Nanobody designs against Stage V sporulation protein S from Deinococcus

Target sequence: MQLKVASHSAPKALAGAVSGLLRETPQVELQAVGPQAVNQAVKALAIARGYLEGDGIDLIVQPAFAPAQQGGVQMLLLVTAIRRL

Starting nanobody: QVQLQESGGGLVQAGGSLRLSCAASGRTSSIAQMGWFRQAPGKEREFVATIFSSVDVIYYTDSVKGRFTISRDNAKNTVYLQMNSLKPDDTAVYYCAAAETYTVDTSDLGVWDYWGQGTQVTVSS

The two are predicted to dock like this:
């Protein structure tokens, strides 16, 4: 499951999407090109931890570089749900 | 390649209801998200509603909240837009759209990979 992150993406909207996906799937991958998109993604992950707290879900993030479609480099953030019973 | 076909448009009195359908065909397993847009004469195409294909993540534009409901039937590869309490300002061509990657930037038309041909909705006084 892949979620595009743009430089203008609202962190709360991203957090809602991340939280919704992680309630139903073990992982989501955020795709961010450029420093502002990465900033929005990290802010969204911090907010998503708050949204998921009541569900007994936390998250971990594994960042990696990957080739971007238009050339250059993108940041992939692999987000894994940690479920507590 | 994905093809989208809208149906269910028509003429309806103000306060009435319509249900639009959008059937997807082709490589439908690649679809992450589907949505509805509309374009009134002389206006830009605007976002209406979207639903993620595998989870209950739904967004609406403010002007339709409480009146429109988006839903999906994954067995039929179809999304629906139930439009209640219709107003003359809802008159537009309604387009179905699909994206292969999840997005929250729904008003950015470039994030949508596939578009239908549109169905006319006309709401009379």
């Amino acid at each position: 499951m892949q979620l595009k992150v743009a430089s203008h993406s609202a962190p709360k909207a991203l957090a809602g999407a991340v939280s919704g996906l992680l309630r139903e799937t073990p992982q989501v991958e955020l795709q961010a090109v450029g420093p502002q998109a990465v900033n929005q993604a990290v802010k969204a992950l911090a907010i998503a931890r708050g949204y998921l707290e009541g569900d007994g879900i936390d998250l971990i993030v594994q960042p990696a570089f990957a080739p971007a479609q238009q050339g250059g480099v993108q940041m992939l953030l692999l987000v894994t749900a940690i479920r507590r019973l | 390649q994905v093809q989208l076909q809208e149906s269910g448009g028509g003429l309806v009195q103000a306060g009435g209801s319509l249900r639009l359908s959008c059937a997807a065909s082709g490589r439908t397993s690649s679809i992450a998200q589907m949505g509805w847009f509309r374009q009134a004469p002389g206006k830009e195409r605007e976002f209406v509603a979207t639903i993620f294909s595998s989870v209950d993540v739904i967004y609406y534009t403010d002007s339709v909240k409480g009146r429109f409901t988006i839903s999906r039937d994954n067995a039929k590869n179809t999304v629906y837009l139930q439009m209640n309490s219709l107003k003359p300002d809802d008159t537009a061509v309604y387009y179905c759209a699909a994206a292969e990657t999840y997005t929250v930037d729904t008003s950015d038309l470039g994030v949508w990979d596939y578009w239908g041909q549109g169905t006319q909705v006309t709401v009379s006084s």

The site combined the target's N-terminal stretch (M1, then the strand residues Q2, L3 and K4), a loop bearing A6, H8 and S9, and a helical face running through A13, L14, G16, A17, G20, L21 and E24. Q31 lay on another strand. The nanobody began with CDR2 against the helix and CDR3 spanning strand, loop and helix. Its residues are numbered sequentially, without an antibody numbering scheme.

All structures and binding outcomes here were computed, and none was measured. Each trial made replacements in the nanobody and was compared with the baseline, the best design up to that point.

Trial 1. F52Y+Y59W changed two CDR2 aromatics. F52 had packed against the target's A17 and L21, while Y59 only grazed A13 and A17. The variant ranked about level with the baseline and was not kept. Y52 held both contacts, suggesting room for a hydroxyl on the ring, and W59 found no steady partner. Elsewhere, the binder's T101 lost contact with L3, and its D56 gained a backbone hydrogen bond to the target's E24, which also put two negative charges close together.

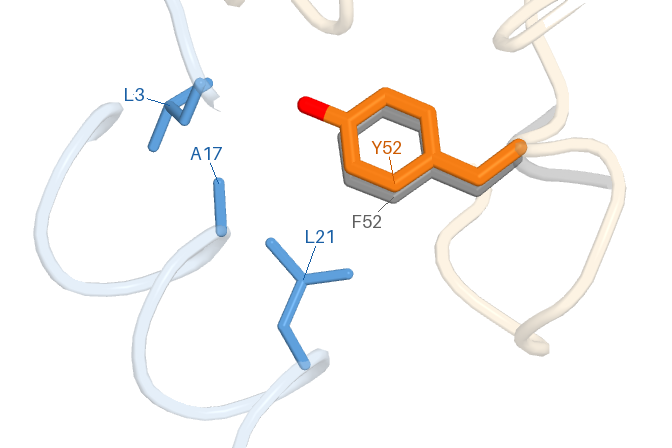
F52Y beside target L3, A17 and L21, with the old side chain in gray, the new one in orange and target residues in blue. Each close-up shows one of several predicted models, with close polar atoms joined by dashes; the text follows the consensus of the predictions, so the two can differ.

Trial 2. F52T put a small polar residue in place of the ring lying on the target's A17 and L21. It ranked far worse, and the model could not place the nanobody with confidence. Threonine was probably too short to cover this nonpolar stretch of helix.

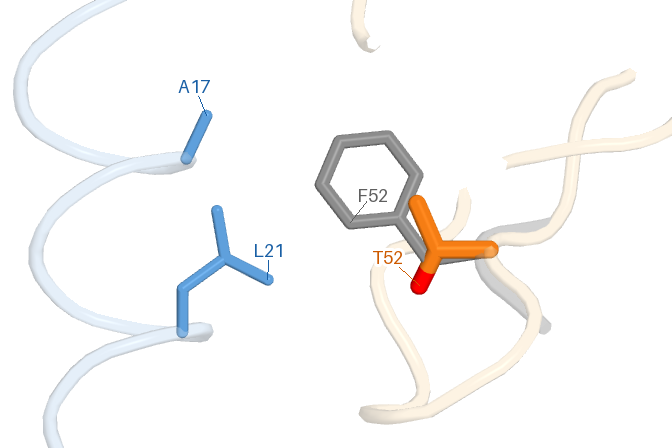
F52T laid onto the baseline's pose, with target A17 and L21.

Trial 3. Y102E replaced a CDR3 tyrosine that packed on the target's M1, Q2, L3 and L21 and formed backbone-to-backbone hydrogen bonds with Q2 and K4. The variant came out far behind in the prediction, with no reliable pose. Glutamate could in principle make the same backbone bonds, so the likely problem was trading a ring for a charge among methionine and leucine side chains.

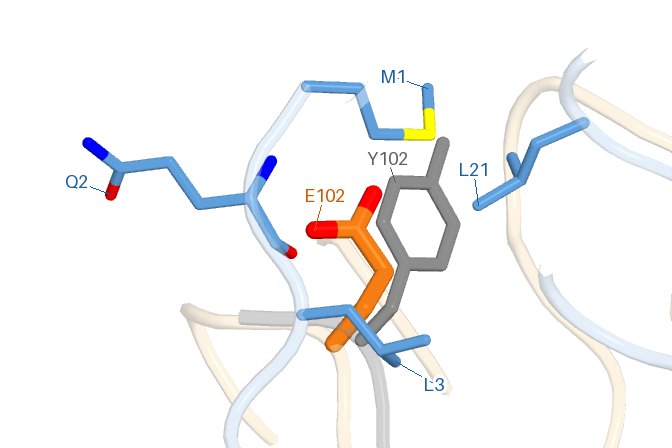
Y102E with target M1, Q2, L3 and L21.

Trial 4. Y59R+T101K introduced two positive charges. Y59 had been at the margin of A13 and A17, and T101 had lain along the target's Q2, L3 and K4. The pair was predicted to bind far worse. R59 made no steady contact, while K101 hydrogen-bonded to Q31 and retained packing only on K4. Reduced strand packing and a lysine beside the target's own lysine may both have hurt, though R59 could have contributed.

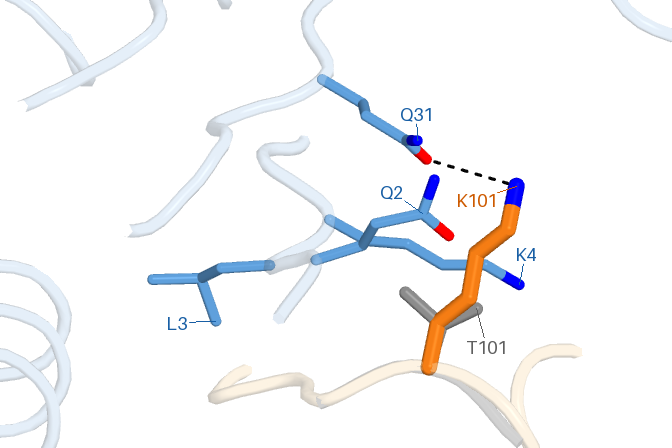
T101K with target Q2, L3, K4 and Q31.

Trial 5. F52V exchanged the ring over the target's A17 and L21 for a small hydrophobic side chain. The prediction put it far behind, and no dependable binding geometry emerged. Removing threonine's polarity had not helped, which pointed to size or shape as the requirement.

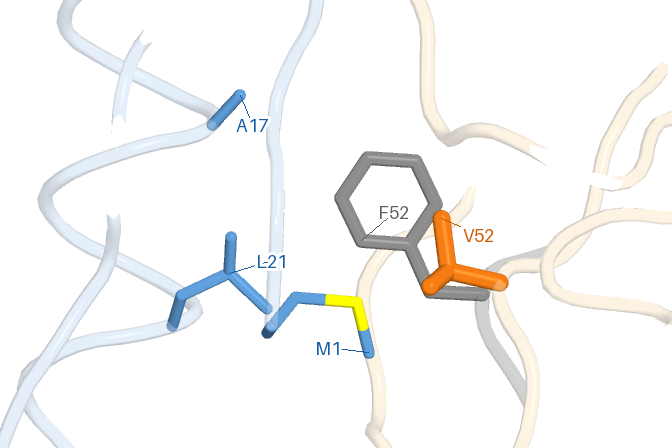
F52V with target M1, A17 and L21.

Trial 6. F52I+D108N placed a larger aliphatic residue at the A17 and L21 contact and neutralized a CDR3 aspartate that had no steady target partner. This variant ranked far worse and lacked a trustworthy pose. The effect of D108N could not be separated, but the pattern at 52 was consistent with a need for a broad, flat ring: tyrosine had held the contacts, whereas three beta-branched residues had not.

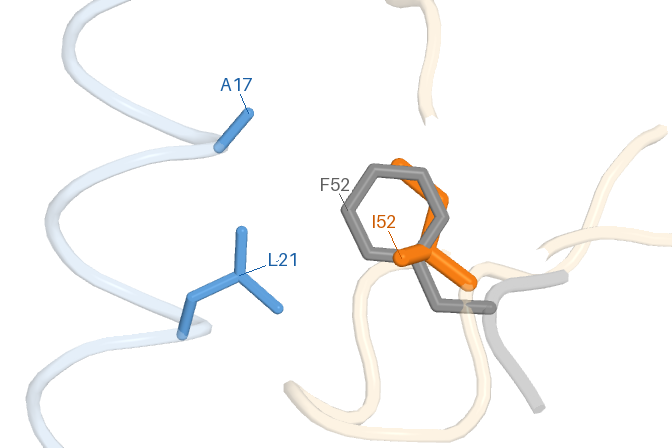
F52I laid onto the baseline's pose, with target A17 and L21.

Trial 7. D105L removed a CDR3 aspartate that packed against the target's S9 and hydrogen-bonded to it. The replacement was predicted to destabilize the complex severely, and the nanobody's position became uncertain. Leucine's side chain can form no hydrogen bond and was probably a poor partner for this polar loop.

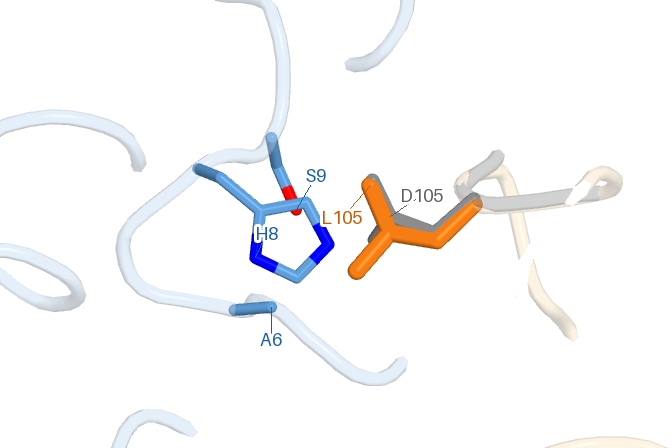
D105L laid onto the baseline's pose, with target A6, H8 and S9.

Trial 8. D105Q offered the target's S9 a longer, neutral amide in place of the aspartate. It came out far behind in the prediction, without a settled pose. Polarity alone seemed insufficient, and aspartate's short reach, its charge or both may have mattered.

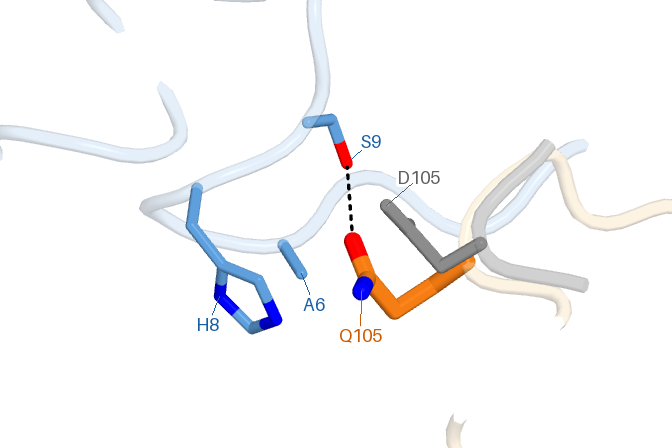
D105Q with target A6, H8 and S9.

Trial 9. S54K+V57I lengthened two CDR2 side chains. S54 had just brushed the target's M1, and V57 had rested on G20. The pair ranked better and became the baseline. K54 now packed on M1, and I57 reached A17 as well as G20. Glycine and alanine leave a shallow surface on a helix, which isoleucine's extra carbon plausibly covered better, while lysine's hydrocarbon stem can lie along methionine. Either replacement or both could have supplied the gain.

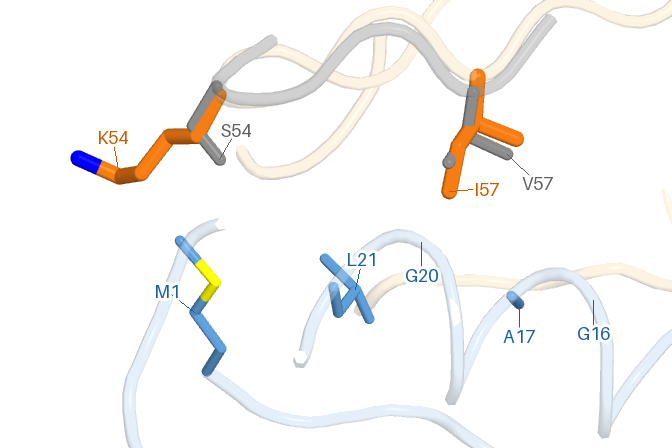
V57I and S54K with target M1, G16, A17, G20 and L21.

Trial 10. E100K+T101I reversed a charge that had no steady target contact and replaced the threonine lying along the target's Q2, L3 and K4. The design was predicted to bind better, and both replacements were carried forward. K100 also stayed clear of the target, and I101 kept all three contacts. Isoleucine preserves the beta-branching that suits an extended backbone and adds nonpolar surface. That was a plausible source of the gain, but an indirect effect of K100 could not be excluded.

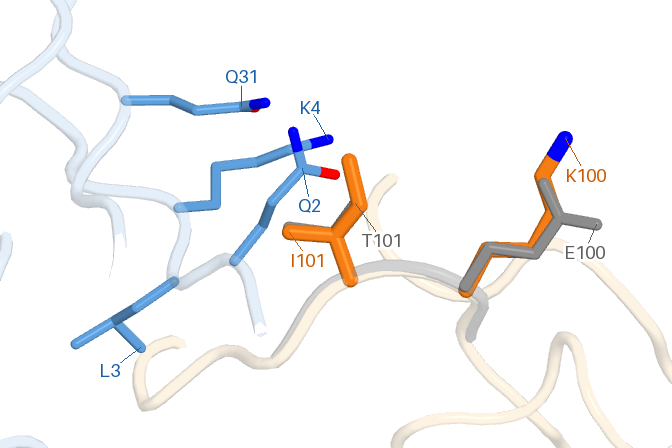
T101I and E100K with target Q2, L3, K4 and Q31.

Trial 11. K54R+D105T altered the binder residues touching the target's M1 and S9, respectively. The result ranked far worse. R54 still packed on M1, and T105 hydrogen-bonded to S9, although its packing shifted to A6. These modest changes did little to explain so large a drop. The lost negative charge was one candidate, but the arginine was not tested alone.

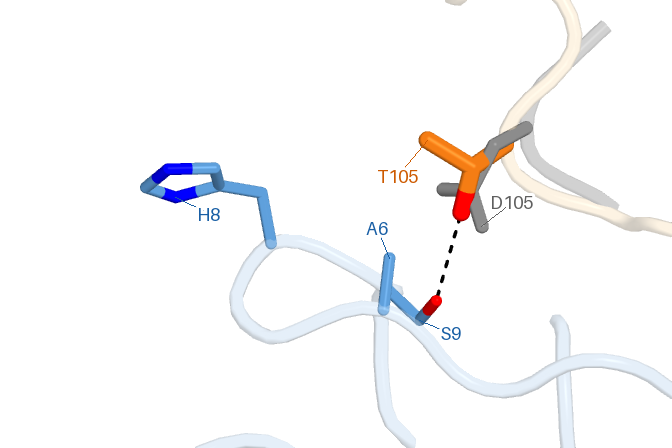
D105T with target A6, H8 and S9.

Trial 12. D105S shortened and neutralized the aspartate at the target's S9, with no accompanying replacement. It was predicted to bind far worse. S105 kept a hydrogen bond to S9 but no longer packed against it, so that bond was not enough. The carboxylate may have suited both the loop's shape and a region of the target containing K4, H8 and K12, though no salt bridge was identified.

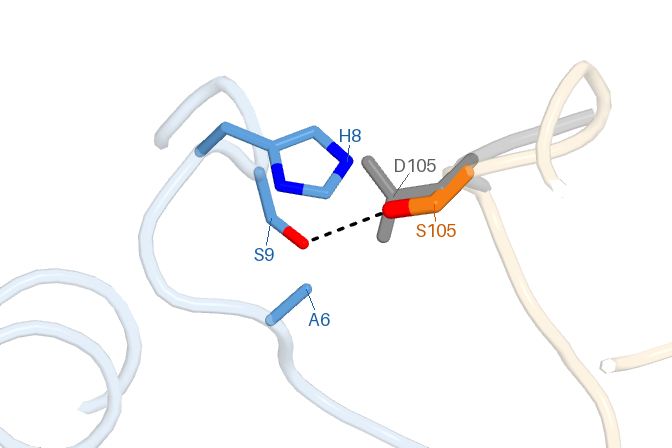
D105S with target A6, H8 and S9.

Trial 13. Y102W+D105G enlarged the ring that met the target's M1, Q2, L3 and L21 and removed the side chain bonded to S9. The combination fell far behind in the prediction and yielded no credible pose. Given the other results at 105, glycine might have accounted for this by itself, so tolerance for tryptophan at 102 remained unknown.

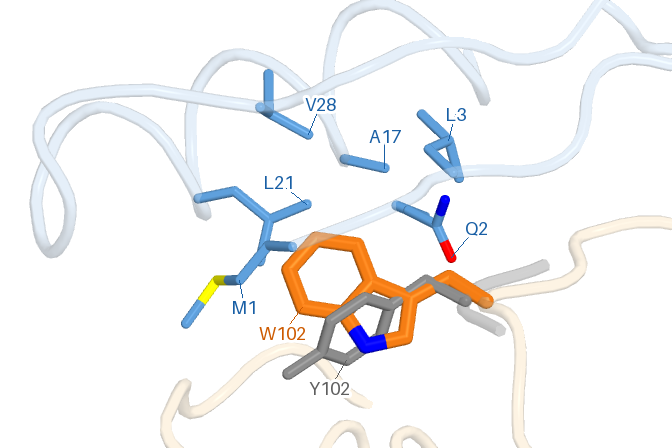
Y102W laid onto the baseline's pose, with target M1, Q2, L3, A17, L21 and V28.

Trial 14. D105G+D108N removed two CDR3 negative charges. D105 had bonded to the target's S9, and D108 by now lightly touched H8. The pair was predicted to destabilize the complex greatly, leaving the binding mode unresolved. Losing the loop contact and adding glycine's flexibility were plausible causes, with the share of D108N again unclear.

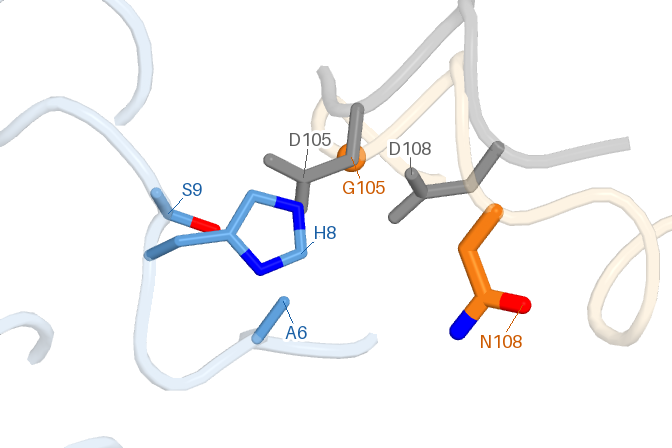
D105G and D108N with target A6, H8 and S9.

Trial 15. T106P placed proline directly after the binder's D105, at a position with no steady target contact. It came out ahead in the prediction and became the baseline. P106 made no steady contact either, so direct packing did not explain the gain. Proline restricts the backbone and may have held CDR3 in a favorable shape. In keeping with that idea, the binder's D108 hydrogen-bonded to the target's H8 in this design.

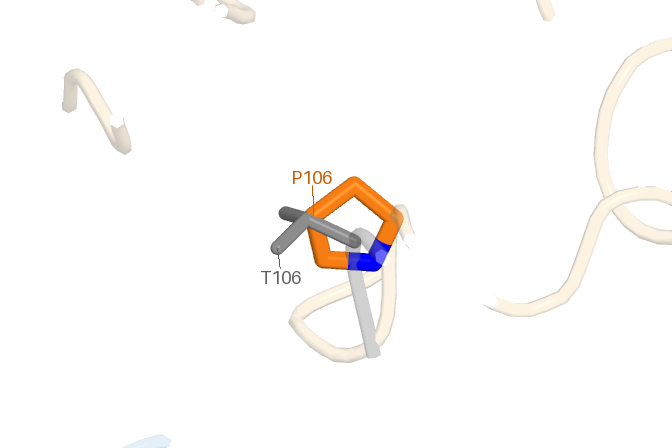
T106P, with no target residue close enough to be drawn.

Trial 16. Y59L+I101Q replaced a tyrosine skimming the target's A13 and the isoleucine packed along Q2, L3 and K4. The variant ranked worse. L59 had no steady contact. Q101 hydrogen-bonded to Q2 and Q31 but packed only on Q2, and the binder's Y102 lost its own packing on Q2. As with lysine at 101, new polar bonds apparently failed to repay lost strand packing, although both trials also changed position 59.

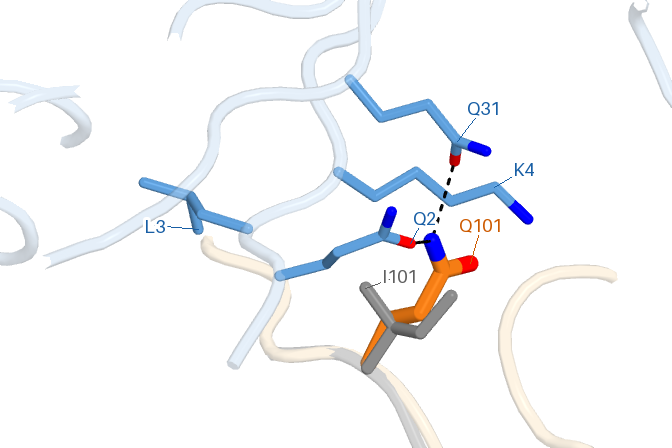
I101Q with target Q2, L3, K4 and Q31.

Trial 17. T103W+D108L put a bulky ring where threonine had grazed the target's L3, and leucine where aspartate had bonded to H8. Predicted binding was far worse, and the model found no convincing placement. Crowding beside the strand, loss of the H8 bond or both could have been responsible.

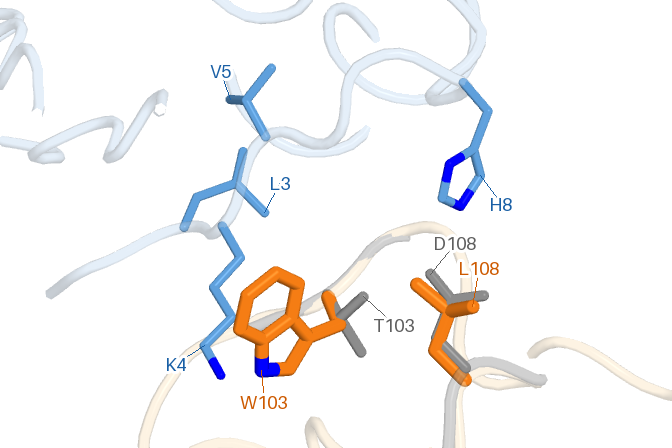
D108L and T103W laid onto the baseline's pose, with target L3, K4, V5 and H8.

Trial 18. A99R+K100E changed two residues at the start of CDR3, neither in steady contact with the target. The pair ranked far worse, with an uncertain pose that the contacts did not explain. Earlier baselines had accommodated E100, so suspicion fell more on the bulky R99 disturbing the loop's base, but this was not isolated.

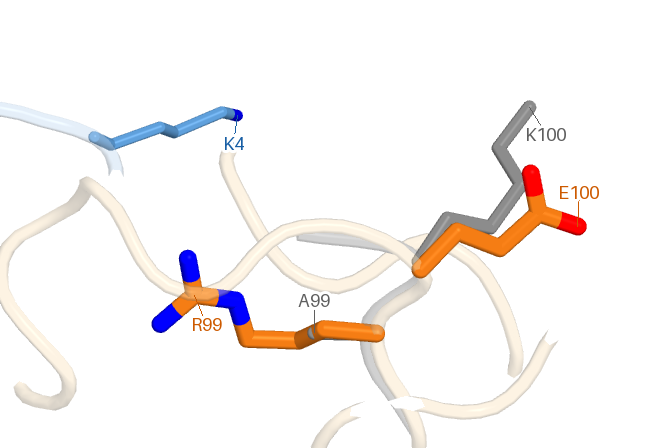
A99R and K100E laid onto the baseline's pose, with target K4.

Trial 19. I57L+V104L put leucine at two helix contacts. I57 had packed on the target's A17 in this baseline, and V104 on A13 and L14. The variant came out far behind in the prediction. L57 kept A17 and L104 added A17 to its contacts, but the binder's D105 lost its packing on S9 and D108 lost its bond to H8. The longer side chain at 104 may have pushed CDR3 off the target's loop, though I57L could also have played a part.

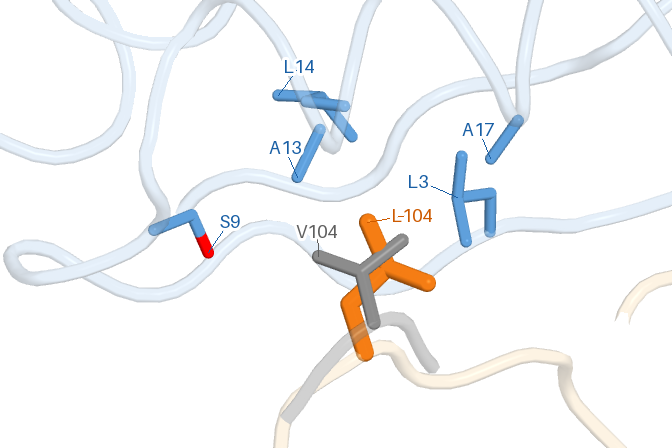
V104L with target L3, S9, A13, L14 and A17.

The best design overall came from trial 15 and carried S54K+V57I+E100K+T101I+T106P. It ranked far better than the starting nanobody, and its interface was predicted with confidence.

Final nanobody: QVQLQESGGGLVQAGGSLRLSCAASGRTSSIAQMGWFRQAPGKEREFVATIFSKVDIIYYTDSVKGRFTISRDNAKNTVYLQMNSLKPDDTAVYYCAAAKIYTVDPSDLGVWDYWGQGTQVTVSS

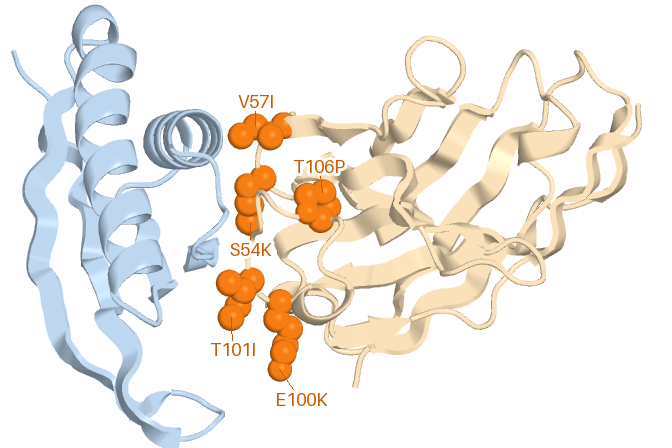
The whole final complex, with the target in pale blue, the nanobody in pale orange and side chains that differ from the start as orange spheres.

Along the target's N-terminal strand, the predictions favored the binder's Y102, with its ring on M1, Q2, L3 and L21 and its backbone bonded to Q2 and K4. Beside it they favored a beta-branched residue at 101, isoleucine in the best design. Glutamate at 102 ranked far worse, and designs with long polar residues at 101 fell behind despite new hydrogen bonds.

Against the helix, the predictions favored an aromatic ring at binder position 52 over A17 and L21, and disfavored smaller branched residues there. Compact nonpolar residues completed this face: V55 on L21 and E24, I57 on A17, and V104 on A13 and L14, with K54 reaching M1 nearby. Moving 57 and 104 to leucine together ranked far worse.

At the target's loop, the predictions favored aspartate at binder position 105 facing S9, and every design lacking it ranked far worse. P106 helped from outside the interface, and D108 met H8, although its value was never isolated. Overall, the predictions favored keeping F52, Y102 and D105, adding packing in small steps around them, and avoiding bulk that could shift CDR3 away from H8 and S9.